# Fitting a nanobody to a bacterial regulator

A surface that mixes charged groups, oily side chains and exposed backbone poses a chemical problem: a binder must displace water from it without leaving polar atoms stranded. Here that surface belongs to an XRE family transcriptional regulator from *Thiolapillus brandeum*, or possibly one domain of it.

Target sequence: MHMKQENQQLNIPNKVKQLRKSRGITQVDMAGLLGVTQSKISRLERGVIPITVDELAAIADVLDVPVYTLFQFDQAA

Starting nanobody: QVQLVETGGGLVQPGGSLKLSCAASGSISRLTALGWYRQAPGKQRELVATMAKNGKTISEDSVKGRFTISRDNAKNTVYLQMNSLKPEDTAVYYCNAGLVRGLLIKYWGQGTQVTVSS

A model of the two together, with the target as the first chain:
Amino acid sequence: MHMKQENQQLNIPNKVKQLRKSRGITQVDMAGLLGVTQSKISRLERGVIPITVDELAAIADVLDVPVYTLFQFDQAA
Amino acid sequence: QVQLVETGGGLVQPGGSLKLSCAASGSISRLTALGWYRQAPGKQRELVATMAKNGKTISEDSVKGRFTISRDNAKNTVYLQMNSLKPEDTAVYYCNAGLVRGLLIKYWGQGTQVTVSS
Repeated sequence: MHMKQENQQLNIPNKVKQLRKSRGITQVDMAGLLGVTQSKISRLERGVIPITVDELAAIADVLDVPVYTLFQFDQAA
Repeated sequence: QVQLVETGGGLVQPGGSLKLSCAASGSISRLTALGWYRQAPGKQRELVATMAKNGKTISEDSVKGRFTISRDNAKNTVYLQMNSLKPEDTAVYYCNAGLVRGLLIKYWGQGTQVTVSS
């Protein structure tokens, strides 16, 4: 039995990074938009600190996407 | 489009206070953040303070406890209250706004001079 779509993984830190970059937003910009430090954005995107639900909502709002977008699995480009 | 106009700069003695205002014009209904930057002679523009849409604020360490960012949504105006001013705070202060609409669009004011000298 093949396990379909096993190369699809939820990776919220990477999704945040991809969406930020696609909007031309630097980490410094993102930090200002969220009211946090640039260092926190870097750690968040590298997955070395957890992202709270409130932070995900704020990130989605800043990036102008519905919050469910951050939970979407990556598909083949 | 959004125009930003800073007011409230000037000459002040060390230890004094100033309140900067940044009035926005045009459509800002989805403006993501408002902030203040400054540029001293011969230096790069640096972040002073910013306020996110949800009201969270951040200030650079050098101004923490002395500068407070606030806003009046009804007037589309953001403020920077500057207390305990020091000569090293001398700079042109710029208002900045960000709007994310597919891409980040940044708006900058013309700047207002703040000079702190005895």

Every structure and binding verdict here comes from computation, not experiment. Residues are numbered sequentially along each chain, without an antibody scheme. Each mutant is made from the best design so far, called the reference, and compared with it.

## The binder's CDR2 and CDR3 loops

T50G+A52T+L104N: keep or toss? Toss; predicted binding worsens. The binder gains a flexible glycine and a branched threonine in CDR2, and trades a CDR3 leucine for a polar amide. Neither the start nor this mutant docks convincingly, so contacts cannot explain the decline.

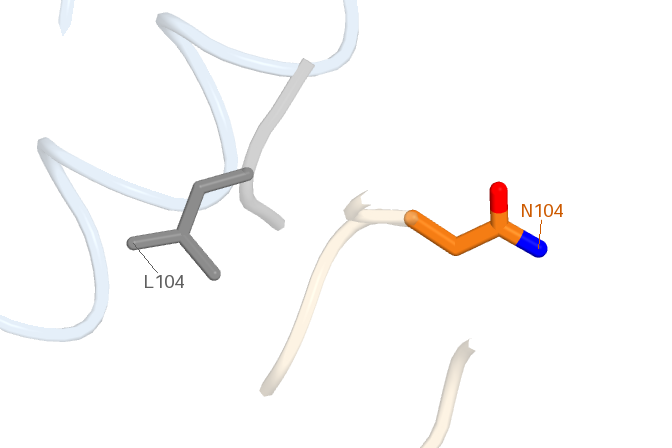
L104N, with the earlier binder laid onto the mutant's pose, the old side chain gray and the new orange; target residues, blue in close-ups, are too distant to appear here. Throughout, dashed lines are the polar contacts of just the one model drawn; a bond that most other predictions lack is treated as absent in the text.

Is T50P likely to strengthen binding? No, it is predicted to weaken it. Proline removes a hydroxyl and constrains the CDR2 backbone, but with no reliable placement on the target before or after, the cause is unclear.

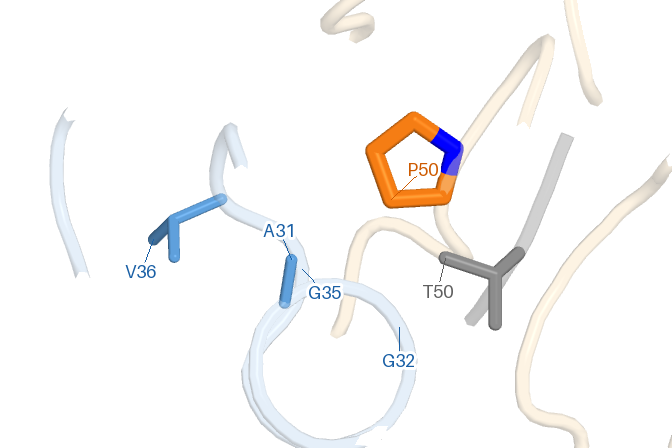
T50P beside target residues Ala31, Gly32, Gly35 and Val36.

If K106R is made, would you expect a stronger or weaker binder? Weaker, by prediction. This CDR3 change keeps the positive charge in a broader group. Neither version has a dependable pose to show why that matters.

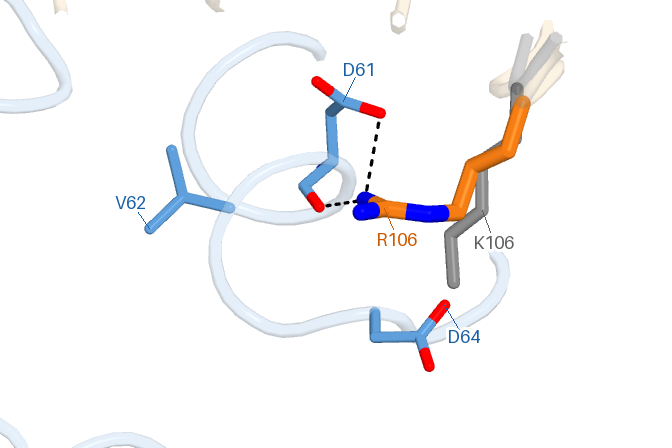
K106R, with the earlier binder laid onto the mutant's pose, near target Asp61, Val62 and Asp64.

Does binding get better or worse with K56R? Most likely neither, as the predictions are about level. The same conservative swap, now in CDR2, leaves the docking unresolved. The starting design remains the reference.

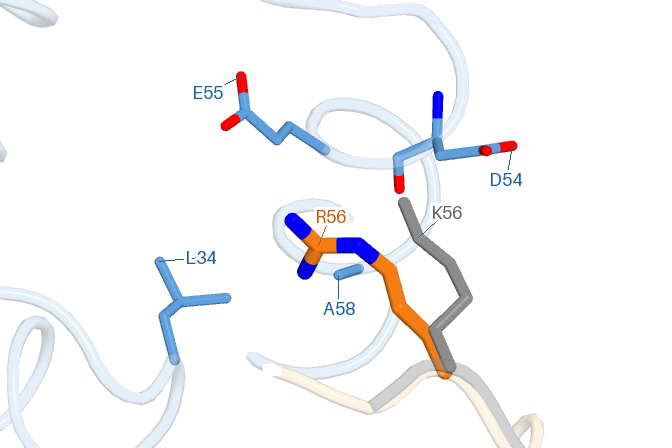
K56R, with the earlier binder laid onto the mutant's pose, near target Leu34, Asp54, Glu55 and Ala58.

Does A52N+I58A+V100L reduce binding? No, predicted binding increases, and this mutant becomes the reference. A credible pose now appears. In CDR2, Asn52 hydrogen-bonds to the backbone of target Leu34 and rests against that residue and Gly35, while binder Ala58 meets target Val36. In CDR3, Leu100 reaches target Val62.

An amide suits exposed backbone, and a small alanine may let the two chains approach closely. Because the three changes arrive together, none can take the credit alone.

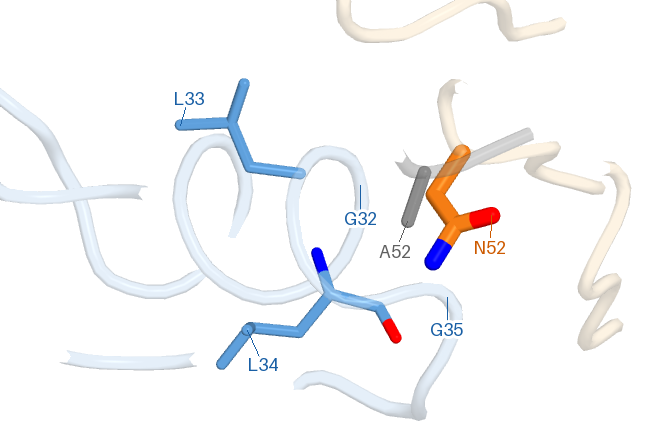
A52N with target Gly32, Leu33, Leu34 and Gly35.

## Around the target's Gly35–Thr37 loop

Is M51I+L100F a gain or a loss for binding? A predicted loss. In the reference, CDR2's Met51 only grazes target Gly32, while binder Leu100 lies against target Val62. The mutant has no trustworthy pose. A rigid ring may fit poorly at position 100, or branching at 51 may disturb CDR2.

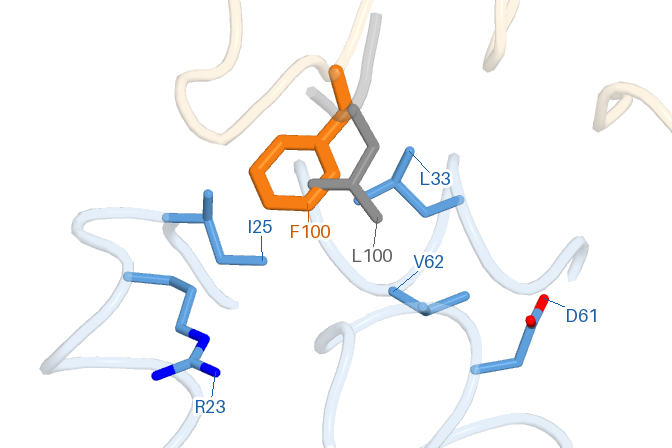
L100F amid target Arg23, Ile25, Leu33, Asp61 and Val62.

A58Y: keep or toss? Toss; modelled binding worsens. The binder's Ala58 sets a single methyl against target Val36, and with tyrosine there the docking becomes uncertain. This isolated change suggests there is little room for a large ring.

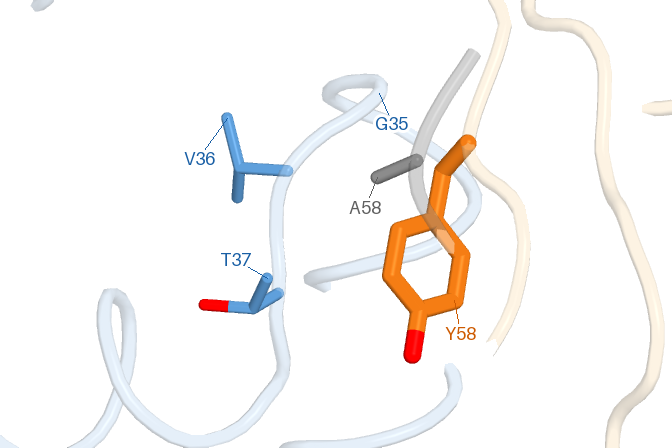
A58Y facing target Gly35, Val36 and Thr37.

Is T57V+S59L+L104I likely to strengthen binding? No, it is predicted to weaken it greatly. In CDR2, Thr57 and Ser59 merely brush target Gly35 and Thr37, whereas CDR3's Leu104 presses against target Asp29 and Leu33. The mutant no longer settles into a clear pose. Greasy groups at the rim may have little to bury, and isoleucine branches differently from leucine, but their effects cannot be separated.

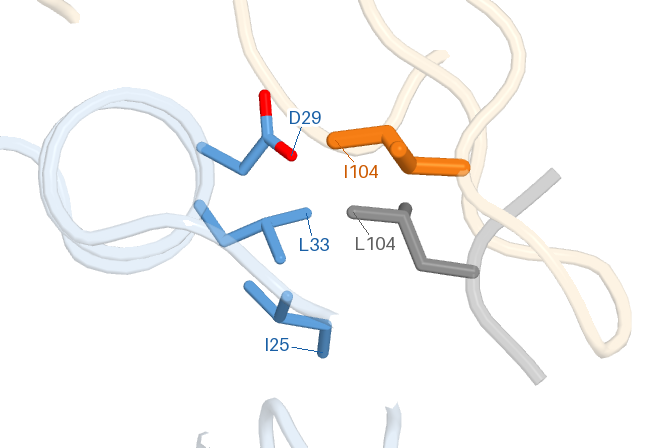
L104I near target Ile25, Asp29 and Leu33.

Would S59Y make a stronger or weaker binder? Weaker, the prediction says. Binder Ser59 has only a glancing contact with target Thr37, yet tyrosine leaves the whole placement in doubt. So faint a contact does not explain the result, though the added bulk might unsettle CDR2.

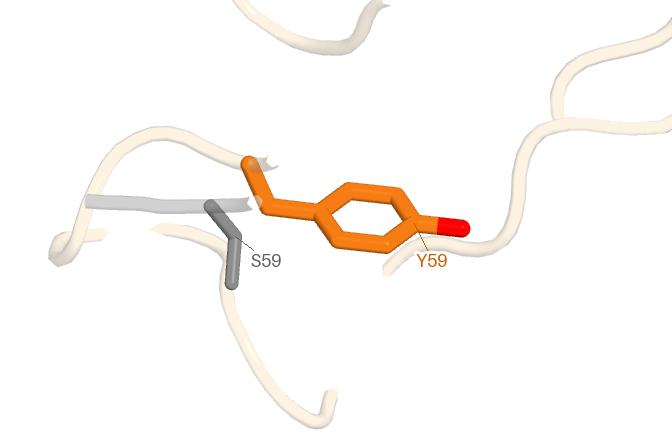
S59Y, with no target residue near enough to draw.

Does binding get better or worse with T50P on the present reference? Better, by prediction, and the change is carried forward. Where binder Thr50 leans on target Gly32, Pro50 lies against target Gly35 and Val36. Binder Lys56 gives up its contact with that same Gly35.

Proline's compact ring plausibly suits the shallow surface that a glycine leaves open. The identical change hurts the starting design, so its value seems to depend on the changes acquired since.

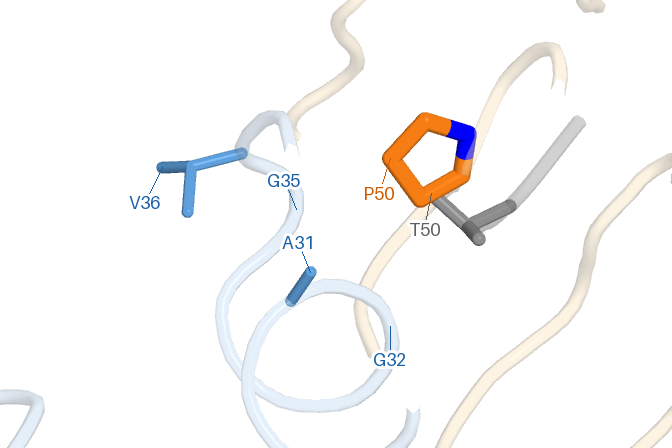
T50P against target Ala31, Gly32, Gly35 and Val36.

Does P50L+L100V reduce binding? Yes, predicted binding falls sharply. In this reference, binder Pro50 covers target Gly35 and Val36, and binder Leu100 touches target Leu33. The mutant cannot be placed with confidence. Leucine may crowd the first site, or valine may fall short at the second.

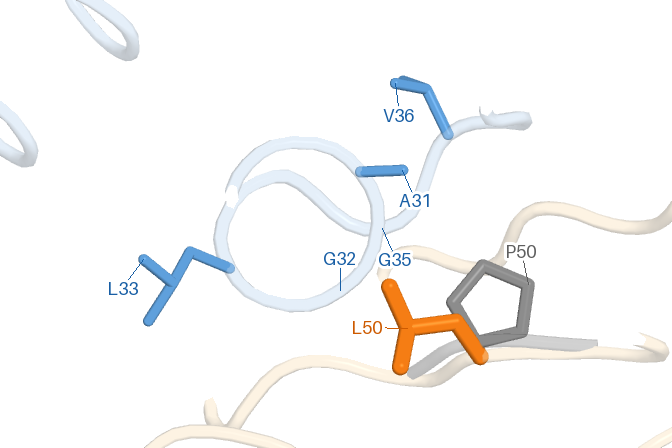
P50L, laid onto the reference pose, with target Ala31, Gly32, Leu33, Gly35 and Val36.

Is P50A+S59T a gain or a loss, in your view? A large predicted loss. Alanine removes the ring that meets target Gly35 and Val36, threonine adds a methyl near target Thr37, and the defined pose disappears. Smallness alone may not suffice at binder position 50, although S59T could share the blame.

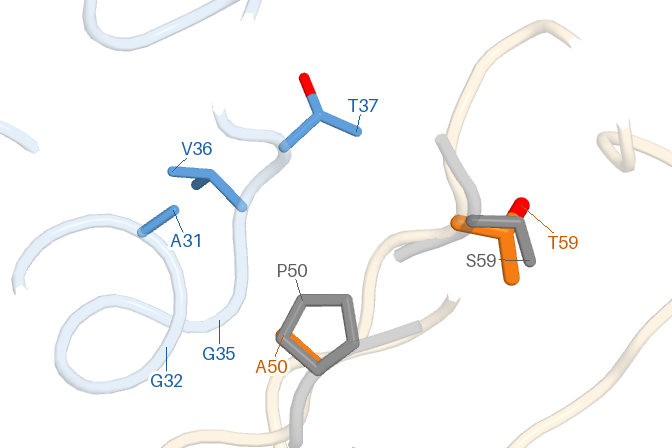
P50A+S59T alongside target Ala31, Gly32, Gly35, Val36 and Thr37.

K53N+T57K+A58Q: keep or toss? Toss; computed binding is far worse. Binder Lys53 forms a salt bridge with target Asp61, which neutral asparagine cannot reproduce. Longer side chains also replace binder Thr57, which skims target Gly35, and binder Ala58, which abuts target Val36. No convincing pose remains, and either lost charge pairing or crowding could be responsible.

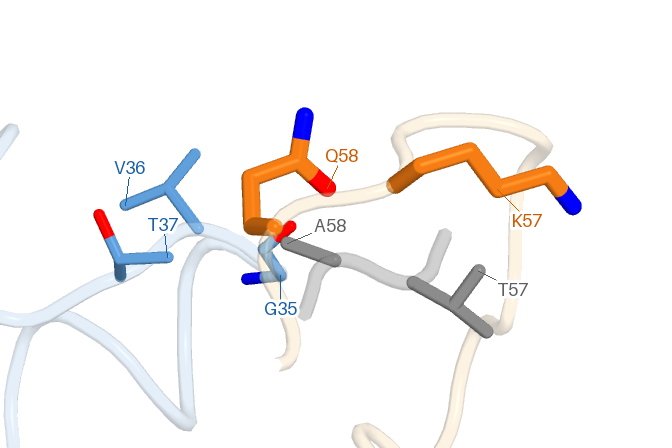
T57K+A58Q opposite target Gly35, Val36 and Thr37.

## The target helix bearing Asp29 and Leu33

Is G98L+L103R likely to strengthen binding? Yes, the predicted gain is large, and this mutant becomes the reference. In CDR3, Gly98 makes no lasting contact, whereas Leu98 sits on target Gly32 and Leu33. Binder position 103 has no steady partner before or after, and framework Glu60 stops packing against target Gln38.

A glycine in a helix leaves a hollow that leucine can cover while meeting the hydrophobic neighbor. That makes G98L the more obvious explanation, but replacing an apparently idle leucine with water-friendly arginine may help too.

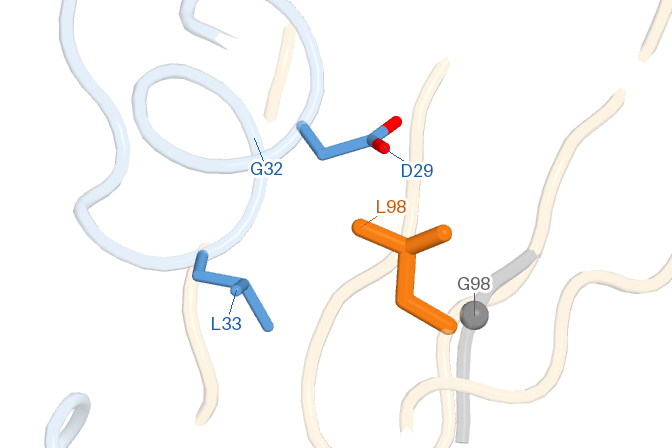
G98L beside target Asp29, Gly32 and Leu33.

If A58N+L104K is made, is the result a stronger or weaker binder? Much weaker, as modelled. Binder Asn58 still touches target Val36. Binder Lys104 stays against target Asp29, adds a salt bridge to it and hydrogen-bonds to the backbone of target Gly24, but loses leucine's contact with target Leu33.

Other binder residues shift as well. Leu98 exchanges target Gly32 for Asp29, Leu100 leaves target Val62, and Ala33 and Asn52 pick up target Gly32 and Leu33, respectively. The new polar bonds may not repay the cost of shedding water and disturbing the hydrophobic fit, though A58N could also contribute.

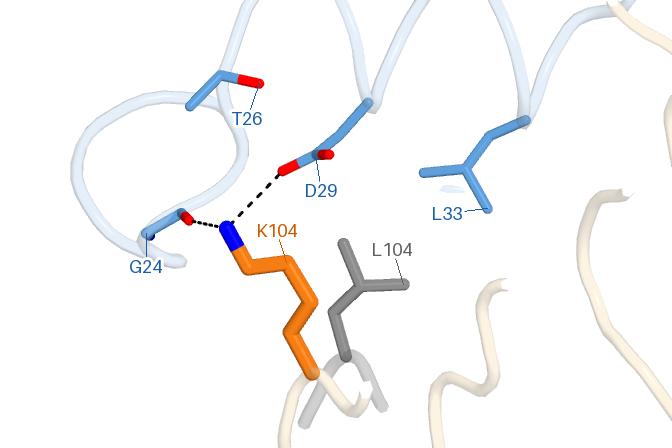
L104K among target Gly24, Thr26, Asp29 and Leu33.

Does binding get better or worse with A33L? Far worse, according to the prediction. The binder's Ala33, in CDR1, nestles against the target's Leu33, and enlarging it leaves no reliable pose. The space is probably already full, so even a chemically compatible side chain would push the partners apart.

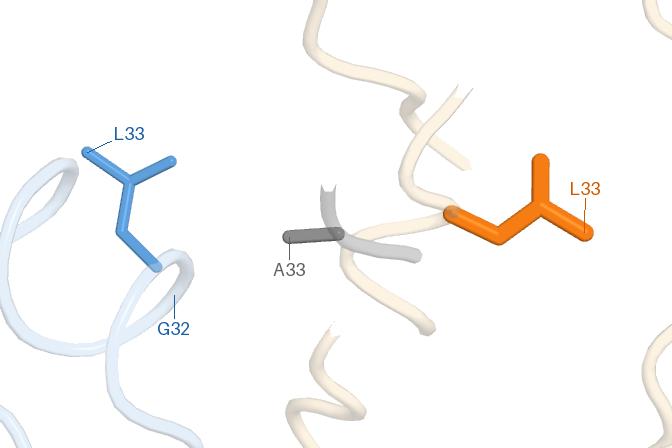
A33L, laid onto the reference pose, with target Gly32 and Leu33.

## The interface as a whole

The best design carries T50P+A52N+I58A+G98L+V100L+L103R. It is predicted to bind far better than the start, and its interface is modelled with moderate confidence.

Its sequence: QVQLVETGGGLVQPGGSLKLSCAASGSISRLTALGWYRQAPGKQRELVAPMNKNGKTASEDSVKGRFTISRDNAKNTVYLQMNSLKPEDTAVYYCNALLLRGRLIKYWGQGTQVTVSS

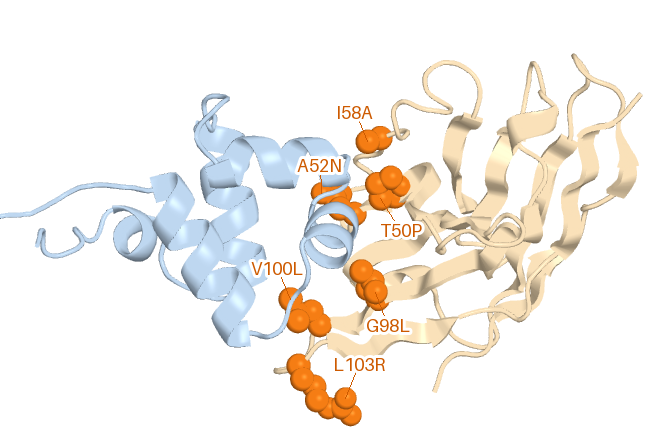
The whole complex, with the target pale blue, the binder pale orange and the side chains that differ from the start as orange spheres.

The predictions favor a hydrophobic cluster around target Leu33, built from binder Leu98, Leu100 and Leu104, with the smaller Thr32 and Ala33 alongside. Against target Gly35 and Val36 they favor compact residues, namely proline at binder position 50 and alanine at 58, while binder Asn52 offers an amide to the backbone of target Leu34.

Charge pairs flank this core, binder Lys53 with target Asp61 and binder Lys106 with target Asp29. From the framework, Tyr37 meets target Val28, and Glu60 touches target Thr37 and hydrogen-bonds to the backbone of target Gln38.

The predictions argue most directly against bulk at binder positions 33, 58 and 59. Less directly, since those changes come in combination, they discourage replacing Pro50, neutralizing Lys53, or swapping Leu100 or Leu104, even for a residue that adds a salt bridge. They favor small side chains where the chains come close, and leucines where there is a hydrophobic gap to fill.